Recognition of a helix-turn-helix DNA-binding domain protein by a nanobody

The site on this helix-turn-helix DNA-binding domain protein posed a problem of mixed chemistry. Its strands, loops and helical surface placed aromatic and aliphatic groups beside acidic and basic ones, so a binder had to cover nonpolar surface without stranding polar groups that would otherwise bond to water. Nothing was measured at the bench: all structures and all effects on binding were model predictions.

Target sequence: MATTDRDEATLAPRDCALHSVVWDIARDVPGVVMGHHGADRVQLRAVSGGKEWDATRLRALTSRERLSLHLAARNDATKSGL

Starting nanobody: QVQLVESGGSLVQPGGSLRLSCAASGRTFSIGTMGWFRQAPGKEREFVAAISWTGRITNYADSAKGRFTLSRDNTKNTVYLQMNSLKPDDTAVYYCAADYVSGGILREDDVDYWGQGTQVTVSS

This is the structural model for those sequences.
Amino acid sequence: MATTDRDEATLAPRDCALHSVVWDIARDVPGVVMGHHGADRVQLRAVSGGKEWDATRLRALTSRERLSLHLAARNDATKSGL
Amino acid sequence: QVQLVESGGSLVQPGGSLRLSCAASGRTFSIGTMGWFRQAPGKEREFVAAISWTGRITNYADSAKGRFTLSRDNTKNTVYLQMNSLKPDDTAVYYCAADYVSGGILREDDVDYWGQGTQVTVSS
Repeated sequence: MATTDRDEATLAPRDCALHSVVWDIARDVPGVVMGHHGADRVQLRAVSGGKEWDATRLRALTSRERLSLHLAARNDATKSGL
Repeated sequence: QVQLVESGGSLVQPGGSLRLSCAASGRTFSIGTMGWFRQAPGKEREFVAAISWTGRITNYADSAKGRFTLSRDNTKNTVYLQMNSLKPDDTAVYYCAADYVSGGILREDDVDYWGQGTQVTVSS
């Protein structure tokens, strides 16, 4: 019976679609693609907004990560009272 | 805005164990890395341990390796520092620290959020 952990295939920076959510492998955080700087860097923004940074080692989110982000974002919106 | 609240600091005997907790509240998706610093009287604050969002990346100061274990529970937005084999040299105020994008590495000058600290005293 195979272990269910997914392979973490990298994405080339140029393959990171604008406004998609990708995972910054080096920092171990998700980010929203806001643009590209040159051929090798992707500008990311925090999923919660605000802080932006450049990333060079990227991958797609796993299904588990997508679910976790969706649930956490819903919970933050409920709790924040903004 | 993120608030960090530490708990669990206490007086313990040498060789004892203690678990510190740090609960985060507010916009917790702003936190990629969480961890701990400590400051003993008359000394500069020093790094203890840090853990990335998924826990895939962990870093420990040499003084903590093998004795302290950092874990993270994102369902509770809490990190735990299990401290075993405590020594008098571990006596300090322990500060929870958080940074958004440091990738499991916390540098004091780059920390985005600090807790108020919890006192750990190791003494007979």

Residues were numbered sequentially along each chain, without an antibody numbering scheme. At the outset, the nanobody's CDR1 loop lay against target Ser48, Leu69 and Ala72, CDR2 gathered around target Asp28, and CDR3 reached target Arg27, Lys51 and Trp53. Each mutant was compared with the parent sequence, meaning the best design up to that point.

(1) S52R replaced a CDR2 serine that touched target Asp28 and hydrogen-bonded to it. Predicted binding was reduced, and the parent sequence was kept. The model found no reliable placement for the mutant. Although arginine complements aspartate in charge, it was probably too long for a space where a small hydroxyl already reached the acid.

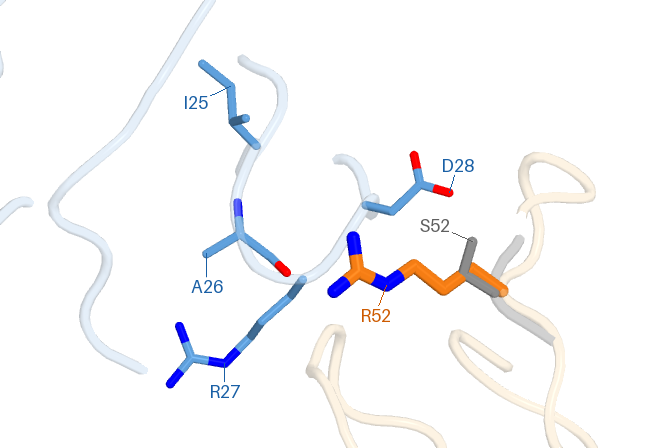
S52R, laid onto the parent's pose near target Ile25, Ala26, Arg27 and Asp28, with the old side chain gray, the new one orange and target residues blue. These views use one predicted model apiece and draw its polar contacts as dashes; the text counts only contacts that most of the models share.

(2) T28I changed a CDR1 threonine that had no persistent contact with the target. The mutant ranked higher and became the parent sequence. Ile28 made no lasting contact either, but binder Trp53 and Tyr100 now both met target Val29. Tyr100 also left target Lys51 and gained a hydrogen bond to the backbone of target Pro30. The benefit seemed indirect, perhaps arising from a change in how the loops settled.

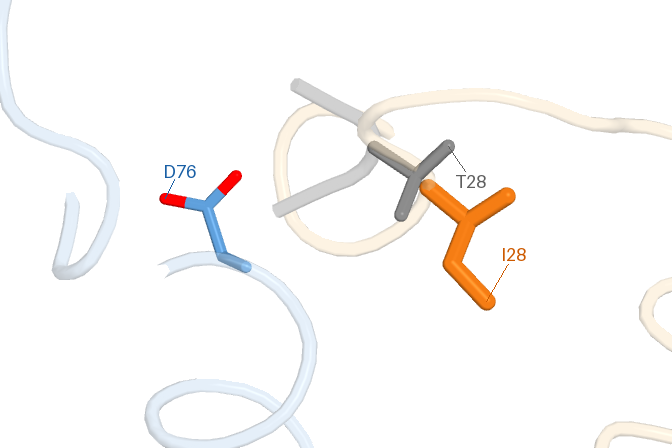
T28I beside target Asp76.

(3) V101Y altered a CDR3 valine that rested against target Lys51 and Trp53 and bonded through its backbone to target Arg27. Predicted binding was improved, and the mutation was carried forward. Tyrosine preserved these interactions and added side-chain contact with target Arg27, while binder Arg56 came against target Ile25. A broad aromatic ring plausibly suited a surface made of an indole and long basic side chains.

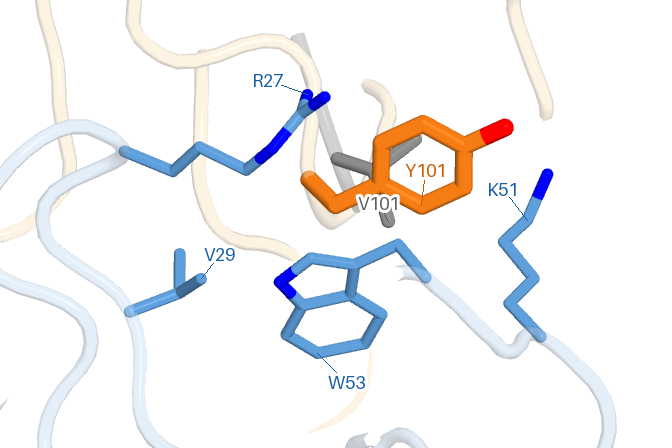
V101Y among target Arg27, Val29, Lys51 and Trp53.

(4) S52R was made again in the updated parent sequence, where the serine still touched and hydrogen-bonded to target Asp28. This mutant ranked far lower and was set aside. Once more, no dependable binding arrangement emerged. The same direction of change in two backgrounds suggested a local shortage of room.

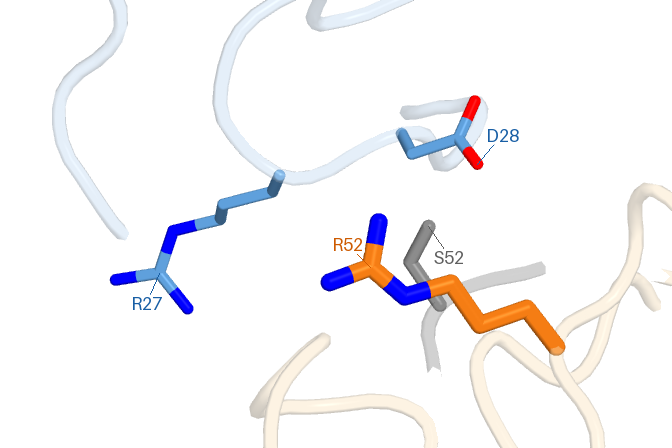
S52R near target Arg27 and Asp28.

(5) I57L exchanged isomers at a CDR2 position that only grazed target Ala26 and Asp28. Predicted binding was essentially unchanged, so isoleucine stayed. Leucine brushed the same residues and target Arg27. At this margin of the interface, the position of a side-chain branch apparently mattered little.

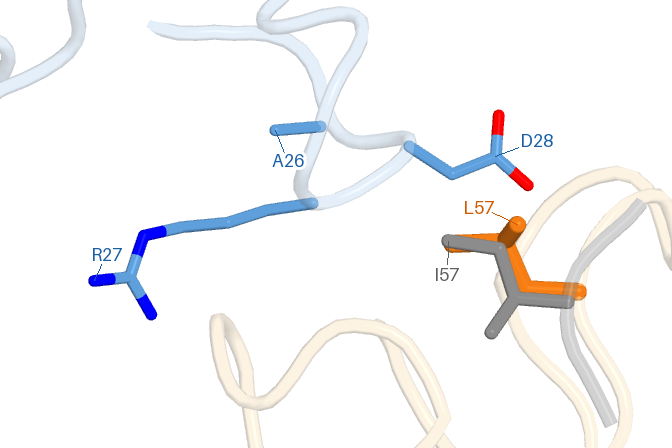
I57L alongside target Ala26, Arg27 and Asp28.

(6) F29L removed a CDR1 ring that by then lay against target Val47, Ser48, Ala72 and Asp76. The mutant was predicted to bind better and became the parent sequence. Leucine contacted target Val47, Ala72 and Ala73, and its backbone hydrogen-bonded to target Ser48. A salt bridge between binder Arg27 and target Asp76 disappeared. The smaller aliphatic group probably fitted this patch of methyl groups more snugly than the rigid ring had.

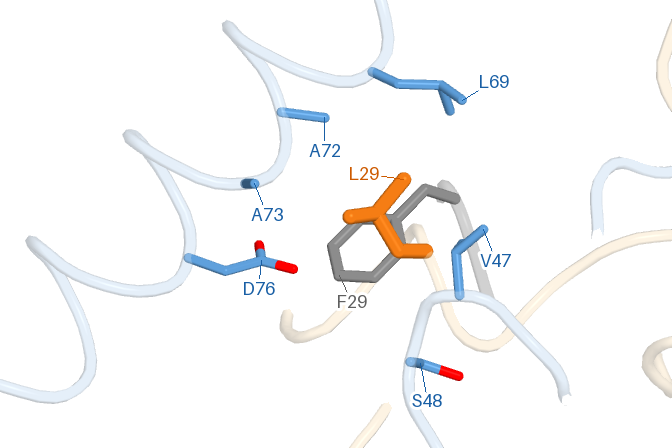
F29L with target Val47, Ser48, Leu69, Ala72, Ala73 and Asp76.

(7) G26S and L29Y were made together in CDR1. Gly26 had lightly touched target Asp76, and Leu29 had occupied the patch of target Val47, Ala72 and Ala73. Predicted binding was greatly reduced, and neither mutation was retained. Ser26 had no stable contact. Tyr29 kept the backbone bond to target Ser48, lay against target Pro30, Ser68, Leu69 and Ala72, and hydrogen-bonded to target Ser68. Meanwhile, binder Trp53 lost its contacts with target Val29, Pro30 and Leu69. The tyrosine may have crowded out the tryptophan, although its effect could not be separated from the loss of a flexible glycine.

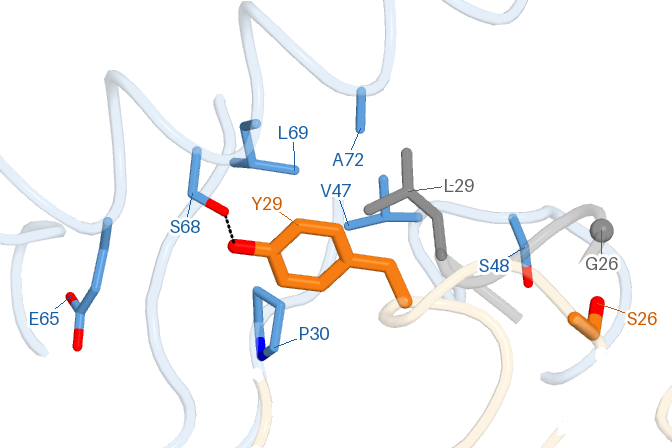
G26S and L29Y, with target Pro30, Val47, Ser48, Ser68, Leu69 and Ala72.

(8) R27N and D112G removed two charges at once. Binder Arg27 in CDR1 had hydrogen-bonded to the backbone of target Ser48, and Asp112 in CDR3 had formed a salt bridge with target Lys51. The double mutant ranked higher, and both mutations entered the parent sequence. Asn27 only skimmed target Ser48 and Asp76, Gly112 had no regular partner, and binder Tyr101 lost its side-chain contact with target Arg27. These losses did not explain the gain, and neither mutation could be credited alone. Exposed polar interactions often contribute little because water competes for them, which may be why these could be spared.

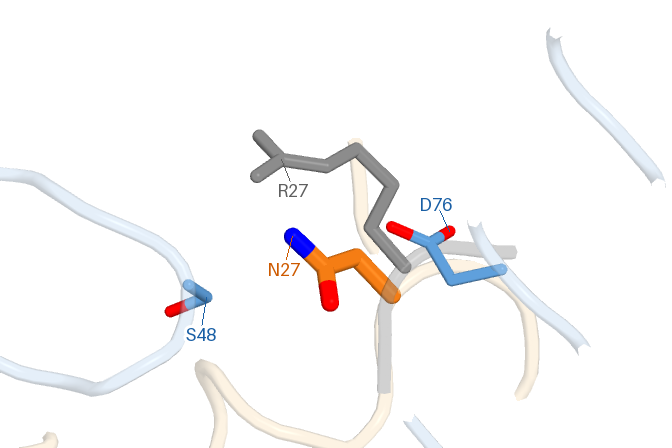
R27N near target Ser48 and Asp76.

(9) T54K replaced a CDR2 threonine that sat against target Trp23 and Asp28 and hydrogen-bonded to the aspartate through both backbone and side chain. The mutant was predicted to bind much worse and was dropped. Lysine kept the Trp23 contact and the backbone bond, and reached target Glu65 to form a salt bridge, but this brought it near the like charge of target Arg59. The hydroxyl bond was gone, and neither residue 54 nor binder Trp53 still nestled against target Asp28. The new ion pair seemed a poor exchange for that close fit.

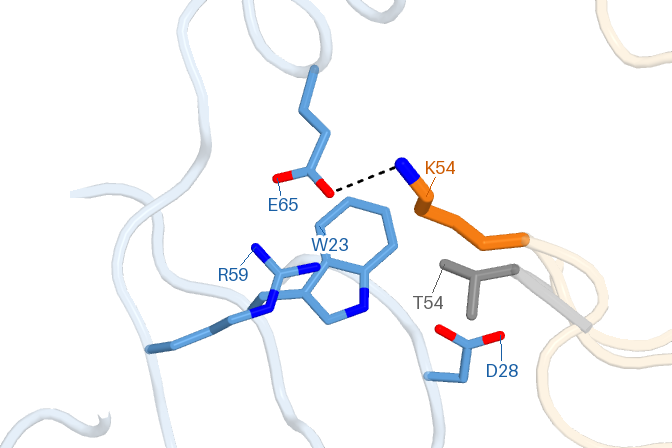
T54K among target Trp23, Asp28, Arg59 and Glu65.

(10) Y101Q removed the CDR3 ring that covered target Lys51 and Trp53, at a position whose backbone bonded to target Arg27. Predicted binding was reduced, and tyrosine was kept. Glutamine maintained the backbone bond and the tryptophan contact but no longer lay against the lysine. The backbone bond from binder Leu29 to target Ser48, which had lapsed, reappeared. Since tyrosine had also outranked valine, a broad ring probably covered this surface better than either smaller side chain.

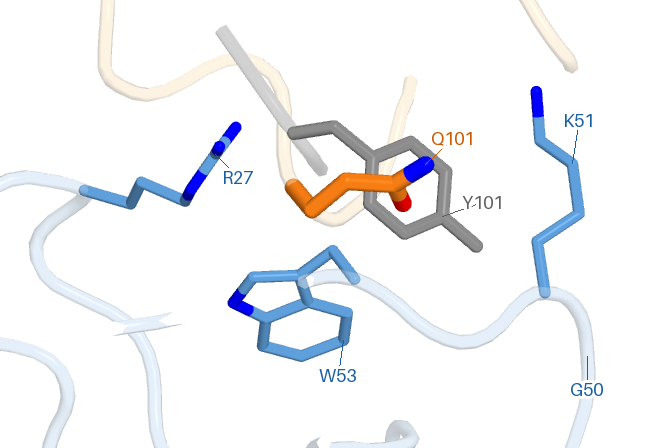
Y101Q with target Arg27, Gly50, Lys51 and Trp53.

(11) Y100F deleted the hydroxyl of a CDR3 tyrosine that contacted target Val29, Ala46 and Trp53 and hydrogen-bonded to the backbone of target Pro30. The mutant ranked lower, leaving the parent sequence in place. Phenylalanine kept all three nonpolar contacts and lost only the hydrogen bond. This unusually clean comparison suggested that the hydroxyl mattered, probably by satisfying a backbone group that the ring shielded from water.

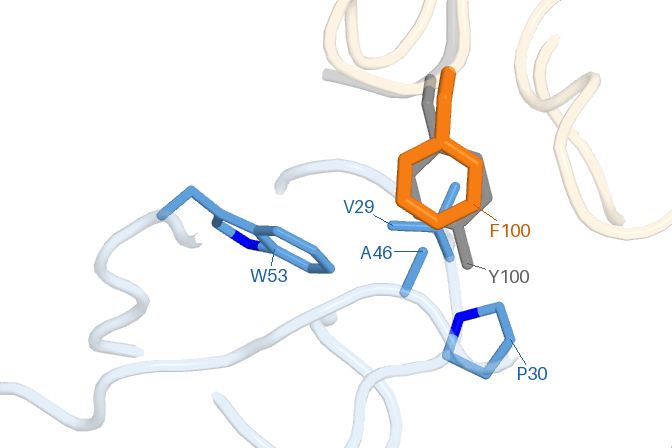
Y100F among target Val29, Pro30, Ala46 and Trp53.

(12) T54Q substituted a neutral amide for the threonine that touched target Trp23 and Asp28 and bonded twice to the latter. Predicted binding was sharply reduced, so threonine remained. Glutamine held the Trp23 contact and the backbone bond but, like lysine, lost the side-chain bond and close fit to Asp28, even as binder Arg56 gained contact with that residue. Charge repulsion therefore could not account for both results at position 54. Their likely common cause was the loss of a short, well-placed hydroxyl.

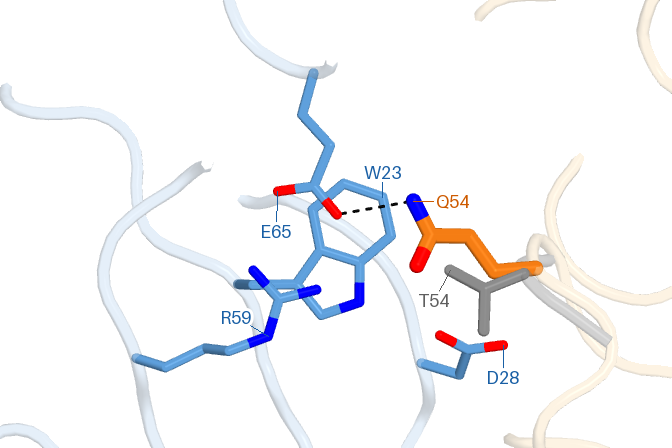
T54Q with target Trp23, Asp28, Arg59 and Glu65.

(13) G103W put the largest side chain at a CDR3 glycine that made glancing contact with target Ala26 and Arg27. The mutant ranked much lower and was not pursued. The model could not settle on a trustworthy complex, so no new contacts could be assigned. The indole may have lacked room, or the loop may have depended on the flexibility of glycine.

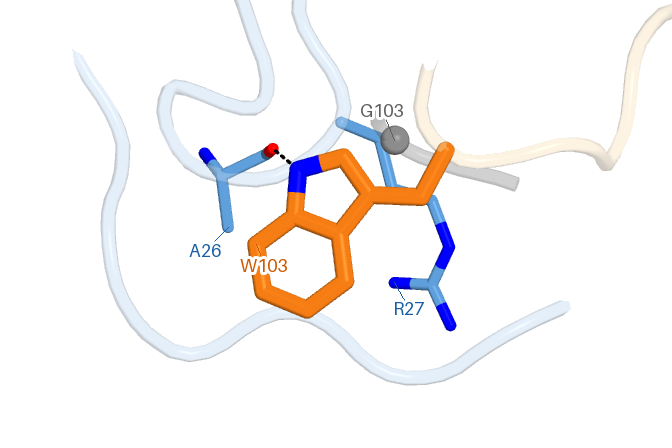
G103W near target Ala26 and Arg27.

(14) G55R introduced a positive charge at a CDR2 glycine that just reached target Asp28. It was predicted to bind far worse, and glycine was retained. Arg55 found no consistent partner, the nanobody shifted on the target, and binder Arg56 lost its hydrogen bond to the backbone of target Ile25. The mutation appeared to disturb the loop without supplying an interaction in return.

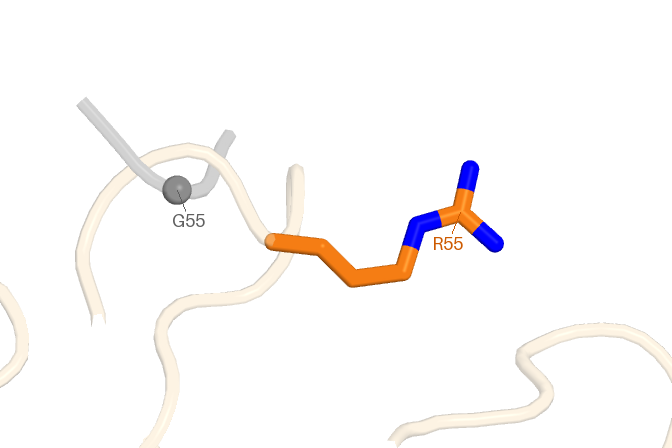
G55R, with no target residue close enough to be drawn.

(15) G55E placed a negative charge at the same glycine, on the fringe of target Asp28. Predicted binding was again greatly reduced, and the parent sequence stood. Glutamate only grazed the aspartate, and binder Leu29 regained its backbone bond to target Ser48, so the contacts offered little explanation. With both charges disfavored, the CDR2 turn probably needed a backbone conformation that glycine adopts most readily.

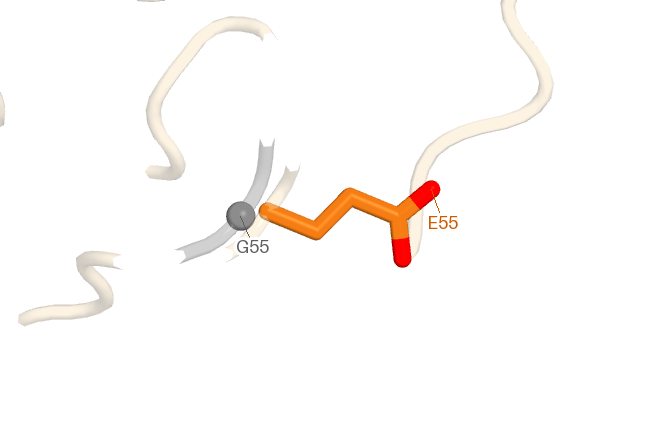
G55E, with no target residue near enough to appear.

(16) R56Y replaced the CDR2 arginine that hydrogen-bonded to the backbone of target Ile25. The mutant ranked far lower and was discarded. Its position on the target could not be predicted with any assurance. Tyrosine presumably could not reproduce the reach and hydrogen bonding of arginine, or its charge near target Asp28.

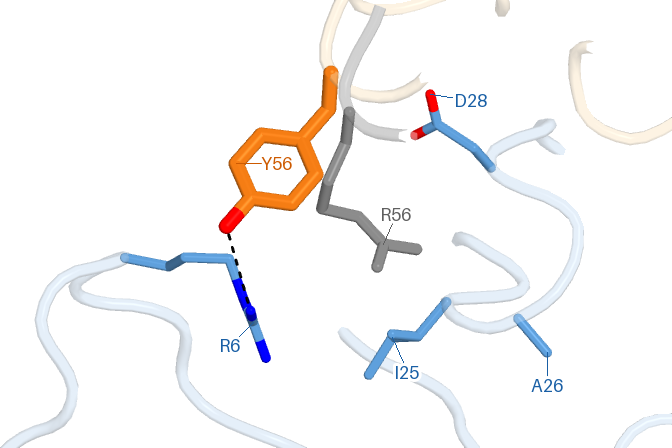
R56Y with target Arg6, Ile25, Ala26 and Asp28.

The best design overall was mutant 8, which carried R27N, T28I, F29L, V101Y and D112G. It was predicted to bind far better than the starting nanobody, and the model placed its interface with confidence.

Final nanobody: QVQLVESGGSLVQPGGSLRLSCAASGNILSIGTMGWFRQAPGKEREFVAAISWTGRITNYADSAKGRFTLSRDNTKNTVYLQMNSLKPDDTAVYYCAADYYSGGILREDDVGYWGQGTQVTVSS

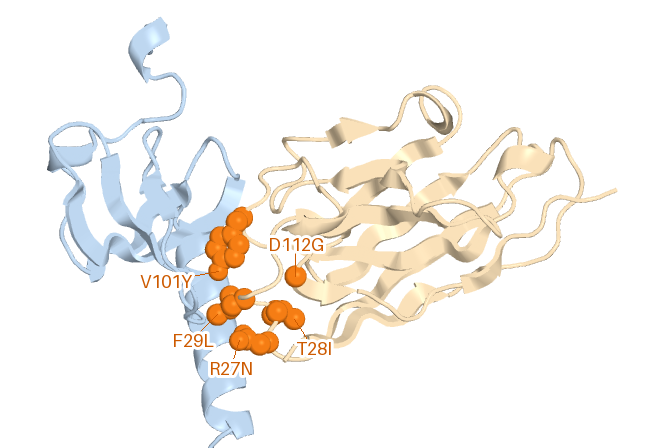
The whole final complex, with the target pale blue, the binder pale orange and the side chains that differ from the start shown as orange spheres.

The predictions favored a binder that surrounded target Asp28 with short hydroxyl side chains, supplied by Ser52 and Thr54. Beside them, binder Trp53 spanned target Trp23, Asp28, Val29, Pro30 and Leu69, and binder Arg56 bonded to the backbone of target Ile25. In CDR1, aliphatic groups were preferred, with Leu29 against target Val47, Ala72 and Ala73, and Ile28 finally resting on target Ala72. In CDR3, two tyrosines were favored: Tyr100 for its ring and its hydroxyl bond to the backbone of target Pro30, and Tyr101 for covering target Lys51 and Trp53 while its backbone bonded to target Arg27.

The predictions argued against long side chains at binder positions 52 and 54, a ring at 29 or 56, charged replacements for Gly55, and great bulk in place of Gly103. Salt bridges to target Lys51 and Asp76 appeared dispensable, and a new one to target Glu65 did not offset a poorer fit. In the model, this target rewarded closely matched shapes and short, well-placed hydrogen bonds more than added charge pairs.